Tuning a minibinder against a Bacillus thuringiensis DUF1653 protein

The target is a DUF1653 domain-containing protein from Bacillus thuringiensis.

Target sequence: MTIYKNHKGNLYRVLQDQLDSTLRGLADKLGKAPAFTATHTETKEEIEVFATQTRLLEIPFYSVDEQHSKNGLVLYEDLEGKKWVRPYRMFHESFFKDGKFVKRYKKMKQEEMFEMMKKHPYVFKQT

Starting binder sequence: SEEEEEELEEDIEELREIIEILRGLIREYRRNGNSPFSKRTLRRLMAIFSAANRKLRELLRRQ

All structures and binding effects described here are computed predictions, not measurements.

The first candidate carries L22T and A51V, and its predicted binding is about on par with that of the starting design. On the binder's first helix, L22 grazes target L23 and L26, while threonine grazes only L26. On the second helix, valine turns a faint touch at position 51 into hydrophobic contact with target L57 and I59. Elsewhere, gains such as a salt bridge from binder R40 to target D17 may be offset by contacts lost at binder L15 and I21. The starting design remains the running best.

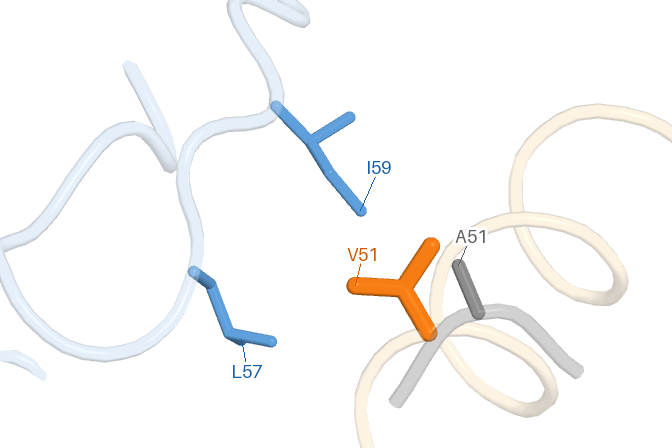
A51V beside target L57 and I59, with the old side chain in gray, the new one in orange and target residues in blue. Here and below, any dashes link polar atoms that lie close in one sampled model; the discussion ignores those that don't recur across predictions.

With E14F and L15I, the binder is predicted to hold the target about as firmly. Binder E14 rests against target L56, and phenylalanine extends that contact to L30 and T54. Isoleucine at binder position 15 keeps target L56 but gives up L57, so the gains and losses may cancel. Neither substitution is kept.

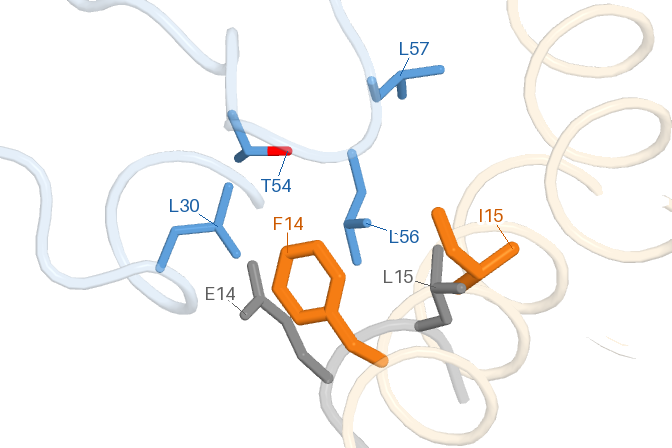
E14F and L15I with target L30, T54, L56 and L57.

For Y29H with K55F, the prediction is a probable loss in affinity. Binder Y29 lies against target T22 and hydrogen-bonds to it, while binder K55 skims target L56. The candidate cannot be placed reliably on the target, leaving no new contacts to explain the loss, and it is dropped.

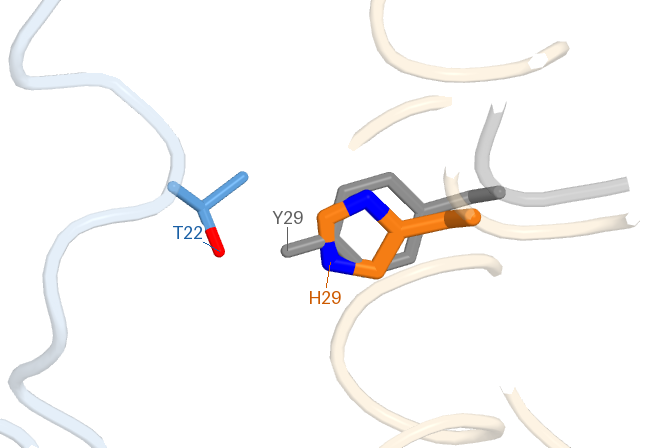
Y29H beside target T22.

Swapped into the running best, L25M and A51W impair predicted binding. Binder L25 lightly touches target T22 and L23, as binder A51 does target L57, and the replacements yield no dependable bound structure. Tryptophan may be too large where valine is tolerated, though the methionine could also be responsible. Both are discarded.

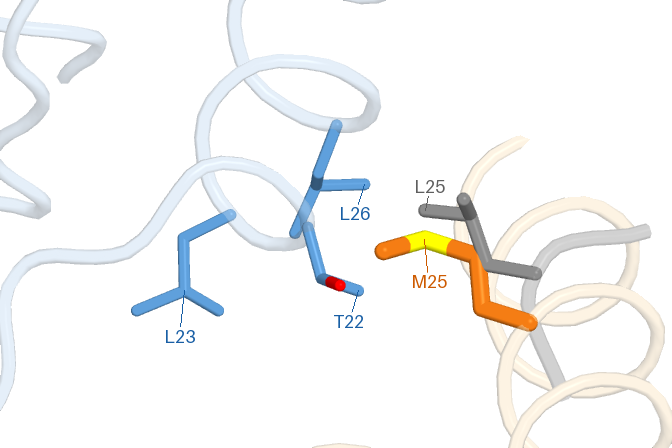
L25M near target T22, L23 and L26.

D11L and L22M, compared with the running best, produce looser predicted binding. Binder D11 forms a salt bridge with target R55 and leans on L56, whereas binder L22 makes only glancing contact. Leucine has no charge to pair with arginine, a plausible cost, but the candidate's position on the target is too uncertain to confirm this. The running best is unchanged.

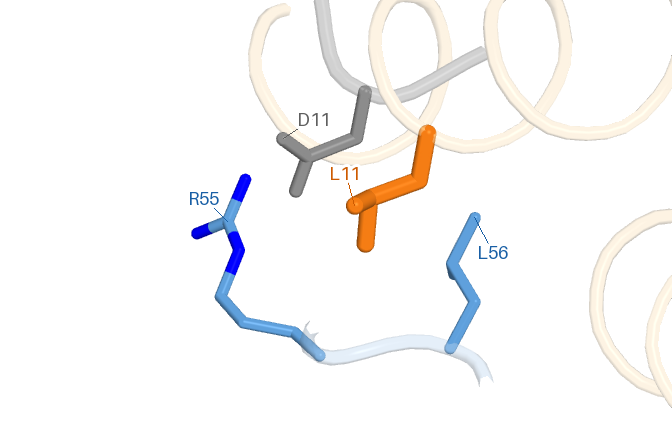
D11L with target R55 and L56.

Next comes the E7G and E14D candidate, whose computed binding roughly matches that of the running best. Glycine removes a faint contact with target R55, and the shorter aspartate only brushes target L56. Binder T41 gains a hydrogen bond to target D20, while binder L15 leaves target L57. Neither glutamate appears essential, but the substitutions are not carried forward.

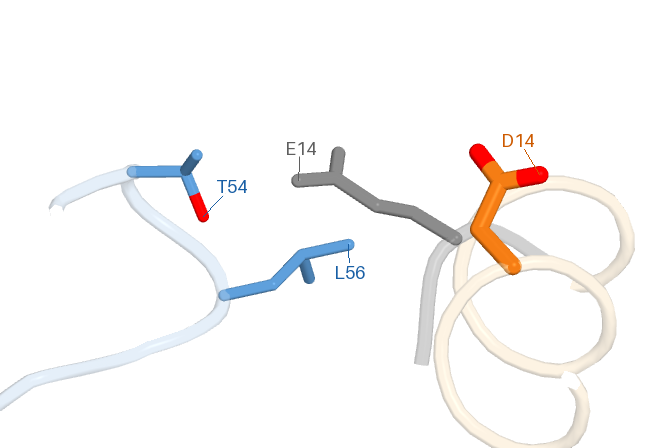
E14D near target T54 and L56.

With D11E and R40F, the binder is expected to hold the target less firmly. Glutamate preserves the charge facing target R55 but lengthens the side chain, and phenylalanine cannot reproduce the hydrogen bond from binder R40 to target Q18. Either could matter, and no trustworthy arrangement emerges to tell them apart. The pair is set aside.

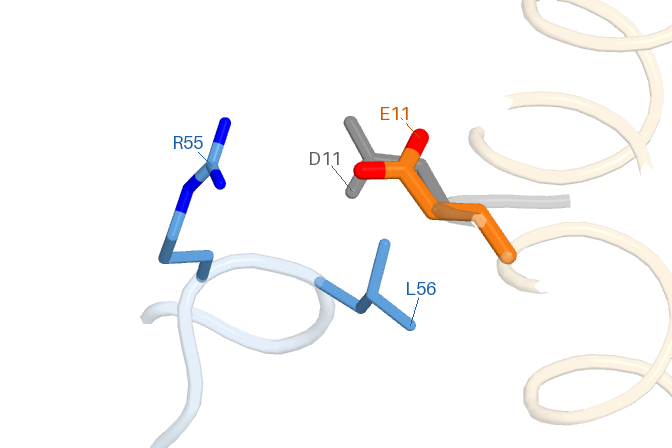
D11E with target R55 and L56.

The computed verdict on A47F with I48L is a probable gain in affinity. Binder A47 has no lasting contact, whereas phenylalanine reaches target I59 and F61. Binder I48 meets only target F61, while leucine nestles among L23, L57, I59 and F61. Fuller burial of this hydrophobic patch is a likely explanation, although the credit cannot be divided. Binder R40 also trades its hydrogen bond to target Q18 for a salt bridge with D17, and binder L15 and I18 lose target L57. This candidate becomes the running best.

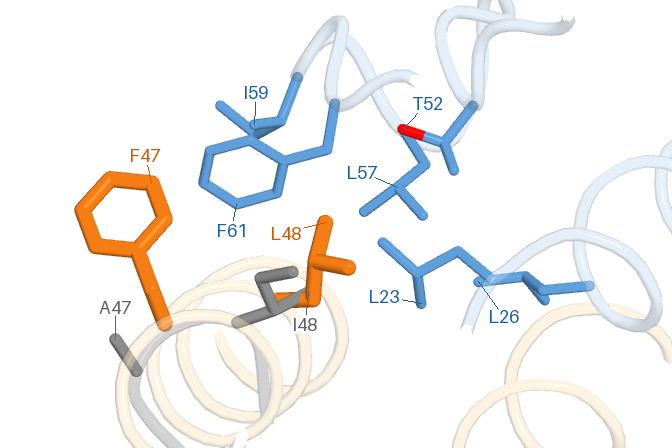
A47F and I48L among target L23, L26, T52, L57, I59 and F61.

Introduced into that design, Y29I and T41R boost predicted binding. Isoleucine gives up the tyrosine's contacts with target T22. Binder T41 hydrogen-bonds to target Q18 and touches T22, while the longer, positively charged arginine forms a salt bridge with target D20 and a hydrogen bond to T22. It may thus take over the tyrosine's polar role while adding a charge pair. Binder L22 also settles against target L26. Both substitutions join the running best.

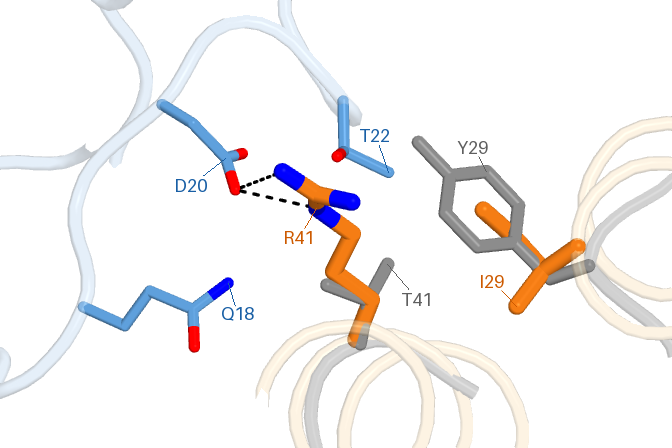
Y29I and T41R with target Q18, D20 and T22.

E14G and F47P produce roughly equivalent predicted binding. Glycine loses target L56, proline loses target I59 and F61, and binder L15, I18 and I21 shed hydrophobic contacts too. Compensation may come from binder F37 meeting target N71, and from binder R40 touching target Y88 and hydrogen-bonding to the N71 backbone. The running best stays as it is.

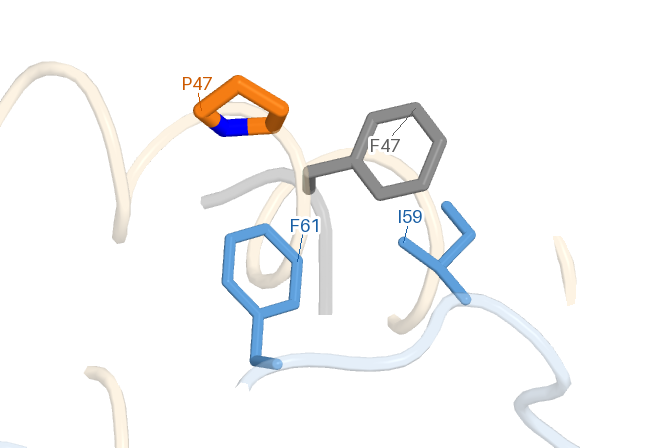
F47P beside target I59 and F61.

The R40F and F47Q candidate has weaker predicted binding than the running best. Phenylalanine at binder position 40 still touches target Q18 but forfeits the salt bridge with D17, and glutamine at 47 retains target F61 without I59. Binder F37 also loses its backbone hydrogen bond to target Q18, and binder L48 loses target I59. R40F has now appeared in two unfavorable pairs, which casts suspicion on it without isolating it. Neither substitution is retained.

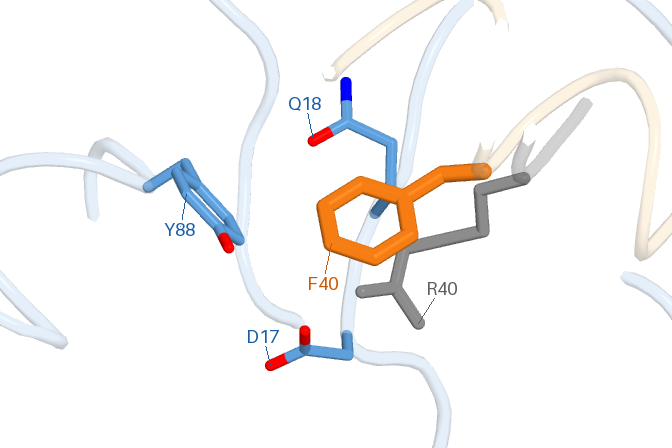
R40F with target D17, Q18 and Y88.

With E14K and F47I, the modelled binder holds the target about as firmly. Lysine lies against target L56 just as glutamate does, suggesting that charge matters little here. Isoleucine keeps target F61 but not I59, and binder L45 slips away from target T22. An aromatic ring at position 47 seems dispensable, though this candidate does not replace the running best.

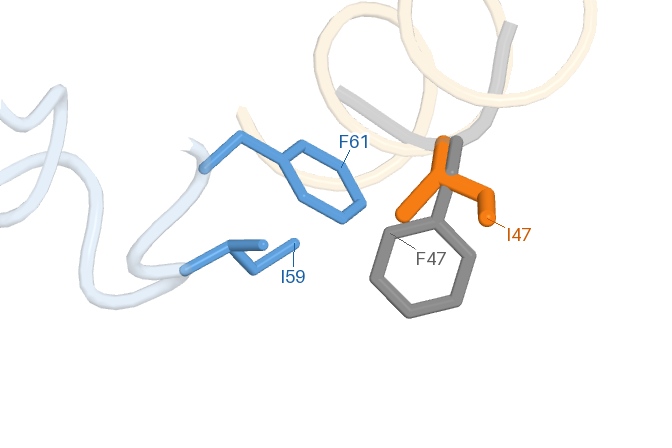
F47I beside target I59 and F61.

For D11W with E14F, the prediction points to a large loss in affinity. Both original residues contact target L56, and tryptophan cannot maintain the salt bridge from binder D11 to target R55. No reliable binding geometry is found. Since E14F is tolerated in an earlier pair, D11W is the likelier cause, although neighboring bulky rings could be a problem together. The candidate is rejected.

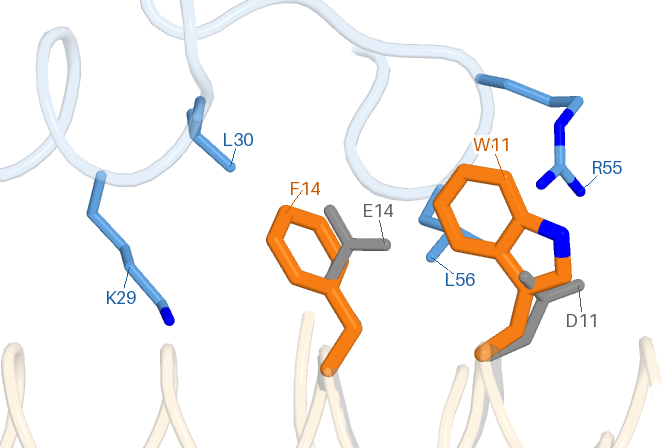
D11W and E14F laid onto the earlier design's pose, with target K29, L30, R55 and L56.

Placed in the running best, R44M and F47P strengthen predicted binding. Binder R44 lies along target Q16, Q18 and F61 and hydrogen-bonds to the Q18 backbone. Methionine instead fits against target T22, L23 and F61, a largely nonpolar surface suited to its flexible, uncharged side chain. Proline keeps target F61 but loses I59. Binder L15 and I18 regain target L57 and binder R40 reaches target Y88, while binder F37 releases target Q18 and binder L22 leaves target L26. Because F47P brings no clear gain alongside E14G, methionine is the more plausible contributor, but it is never tested alone. Both substitutions are carried forward.

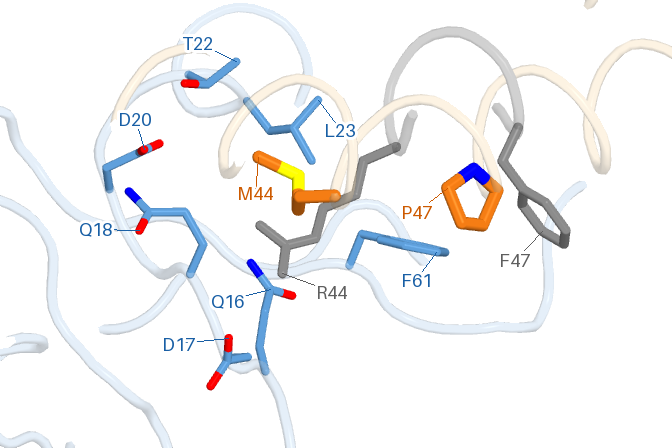
R44M and F47P with target residues including Q16, Q18, T22, L23 and F61.

E17M and F37Q, compared with this new running best, give looser predicted binding. Methionine stays against target K29 but cannot form the salt bridge that binder E17 makes with it. Binder F37 rests on target N71, whereas glutamine merely skims K70 and N71. Binder L15 and I18 lose target L57 as well. New contact between binder E14 and target L30, and a restored salt bridge between binder R41 and target D20, apparently fail to compensate. The pair is dropped.

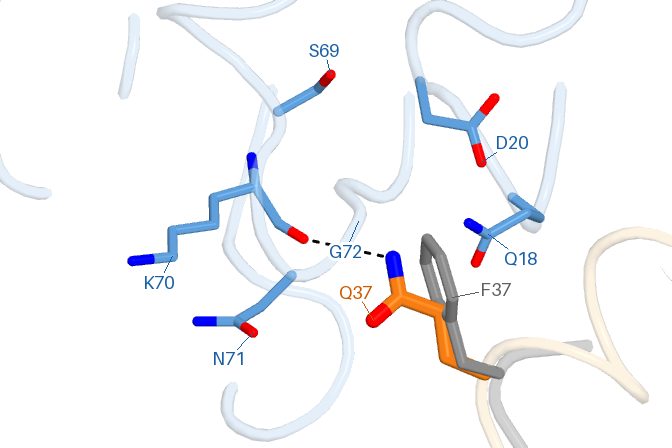
F37Q near target residues including K70, N71 and G72.

The R40W and A52I candidate shows far weaker computed binding than the running best. Binder R40 hydrogen-bonds to target Q18 and touches Y88, while tryptophan lies against target Q18, D20 and G72, bonding to Q18 through its backbone. Isoleucine contacts target L57 as binder A52 does, and binder L25 gains target T22. However, binder L15 and I18 lose target L57, and binder K55 loses target L56. Added bulk may push the helices off these leucines, but the contacts alone do not explain so large a drop. Neither substitution is kept.

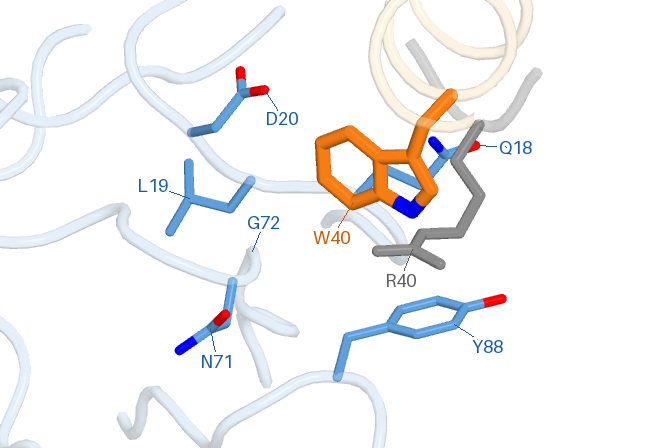
R40W with target Q18, L19, D20, N71, G72 and Y88.

The best design overall therefore carries Y29I, T41R, R44M, A47P and I48L, and it is predicted to bind far better than the starting design.

Final binder sequence: SEEEEEELEEDIEELREIIEILRGLIREIRRNGNSPFSKRRLRMLMPLFSAANRKLRELLRRQ

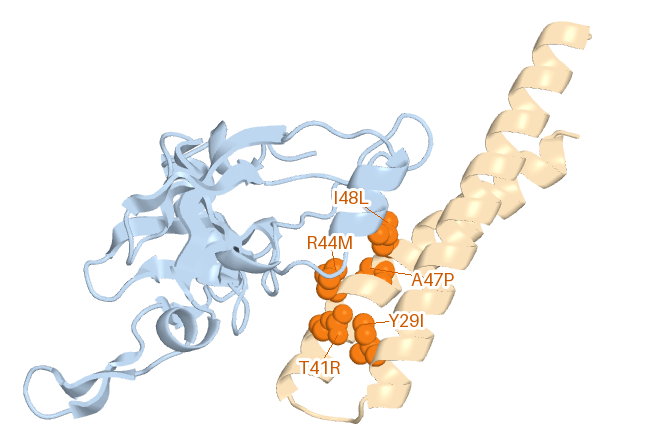
The whole final complex, with the target in pale blue, the binder in pale orange and side chains that differ from the start as orange spheres.

Against this target, the predictions favor a hydrophobic center built from moderately sized side chains. On the binder's second helix, M44, L45 and L48 together cover target T22, L23 and F61, and the small binder A52 meets target L57. On the first helix, binder L15, I18 and I21 spread across target L26, K29, L30, L56 and L57. Around that center, the predictions favor complementary polar residues: binder D11 and E17 opposite target R55 and K29, and arginines at binder positions 40 and 41 to hydrogen-bond with target Q18 and T22. Binder F37 adds an aromatic surface against target N71.

Binder position 14 appears permissive, and position 47 accommodates phenylalanine, isoleucine or proline. The predictions argue against replacing binder D11, even with glutamate, and against putting an aromatic residue in place of R40. More tentatively, they discourage tryptophan at binder position 51, extra bulk at 52, and removing the charge at 17 together with the ring at 37. The pairs Y29H with K55F and L25M with A51W are also disfavored. Because every candidate changes two residues, each preference for a single position remains an inference.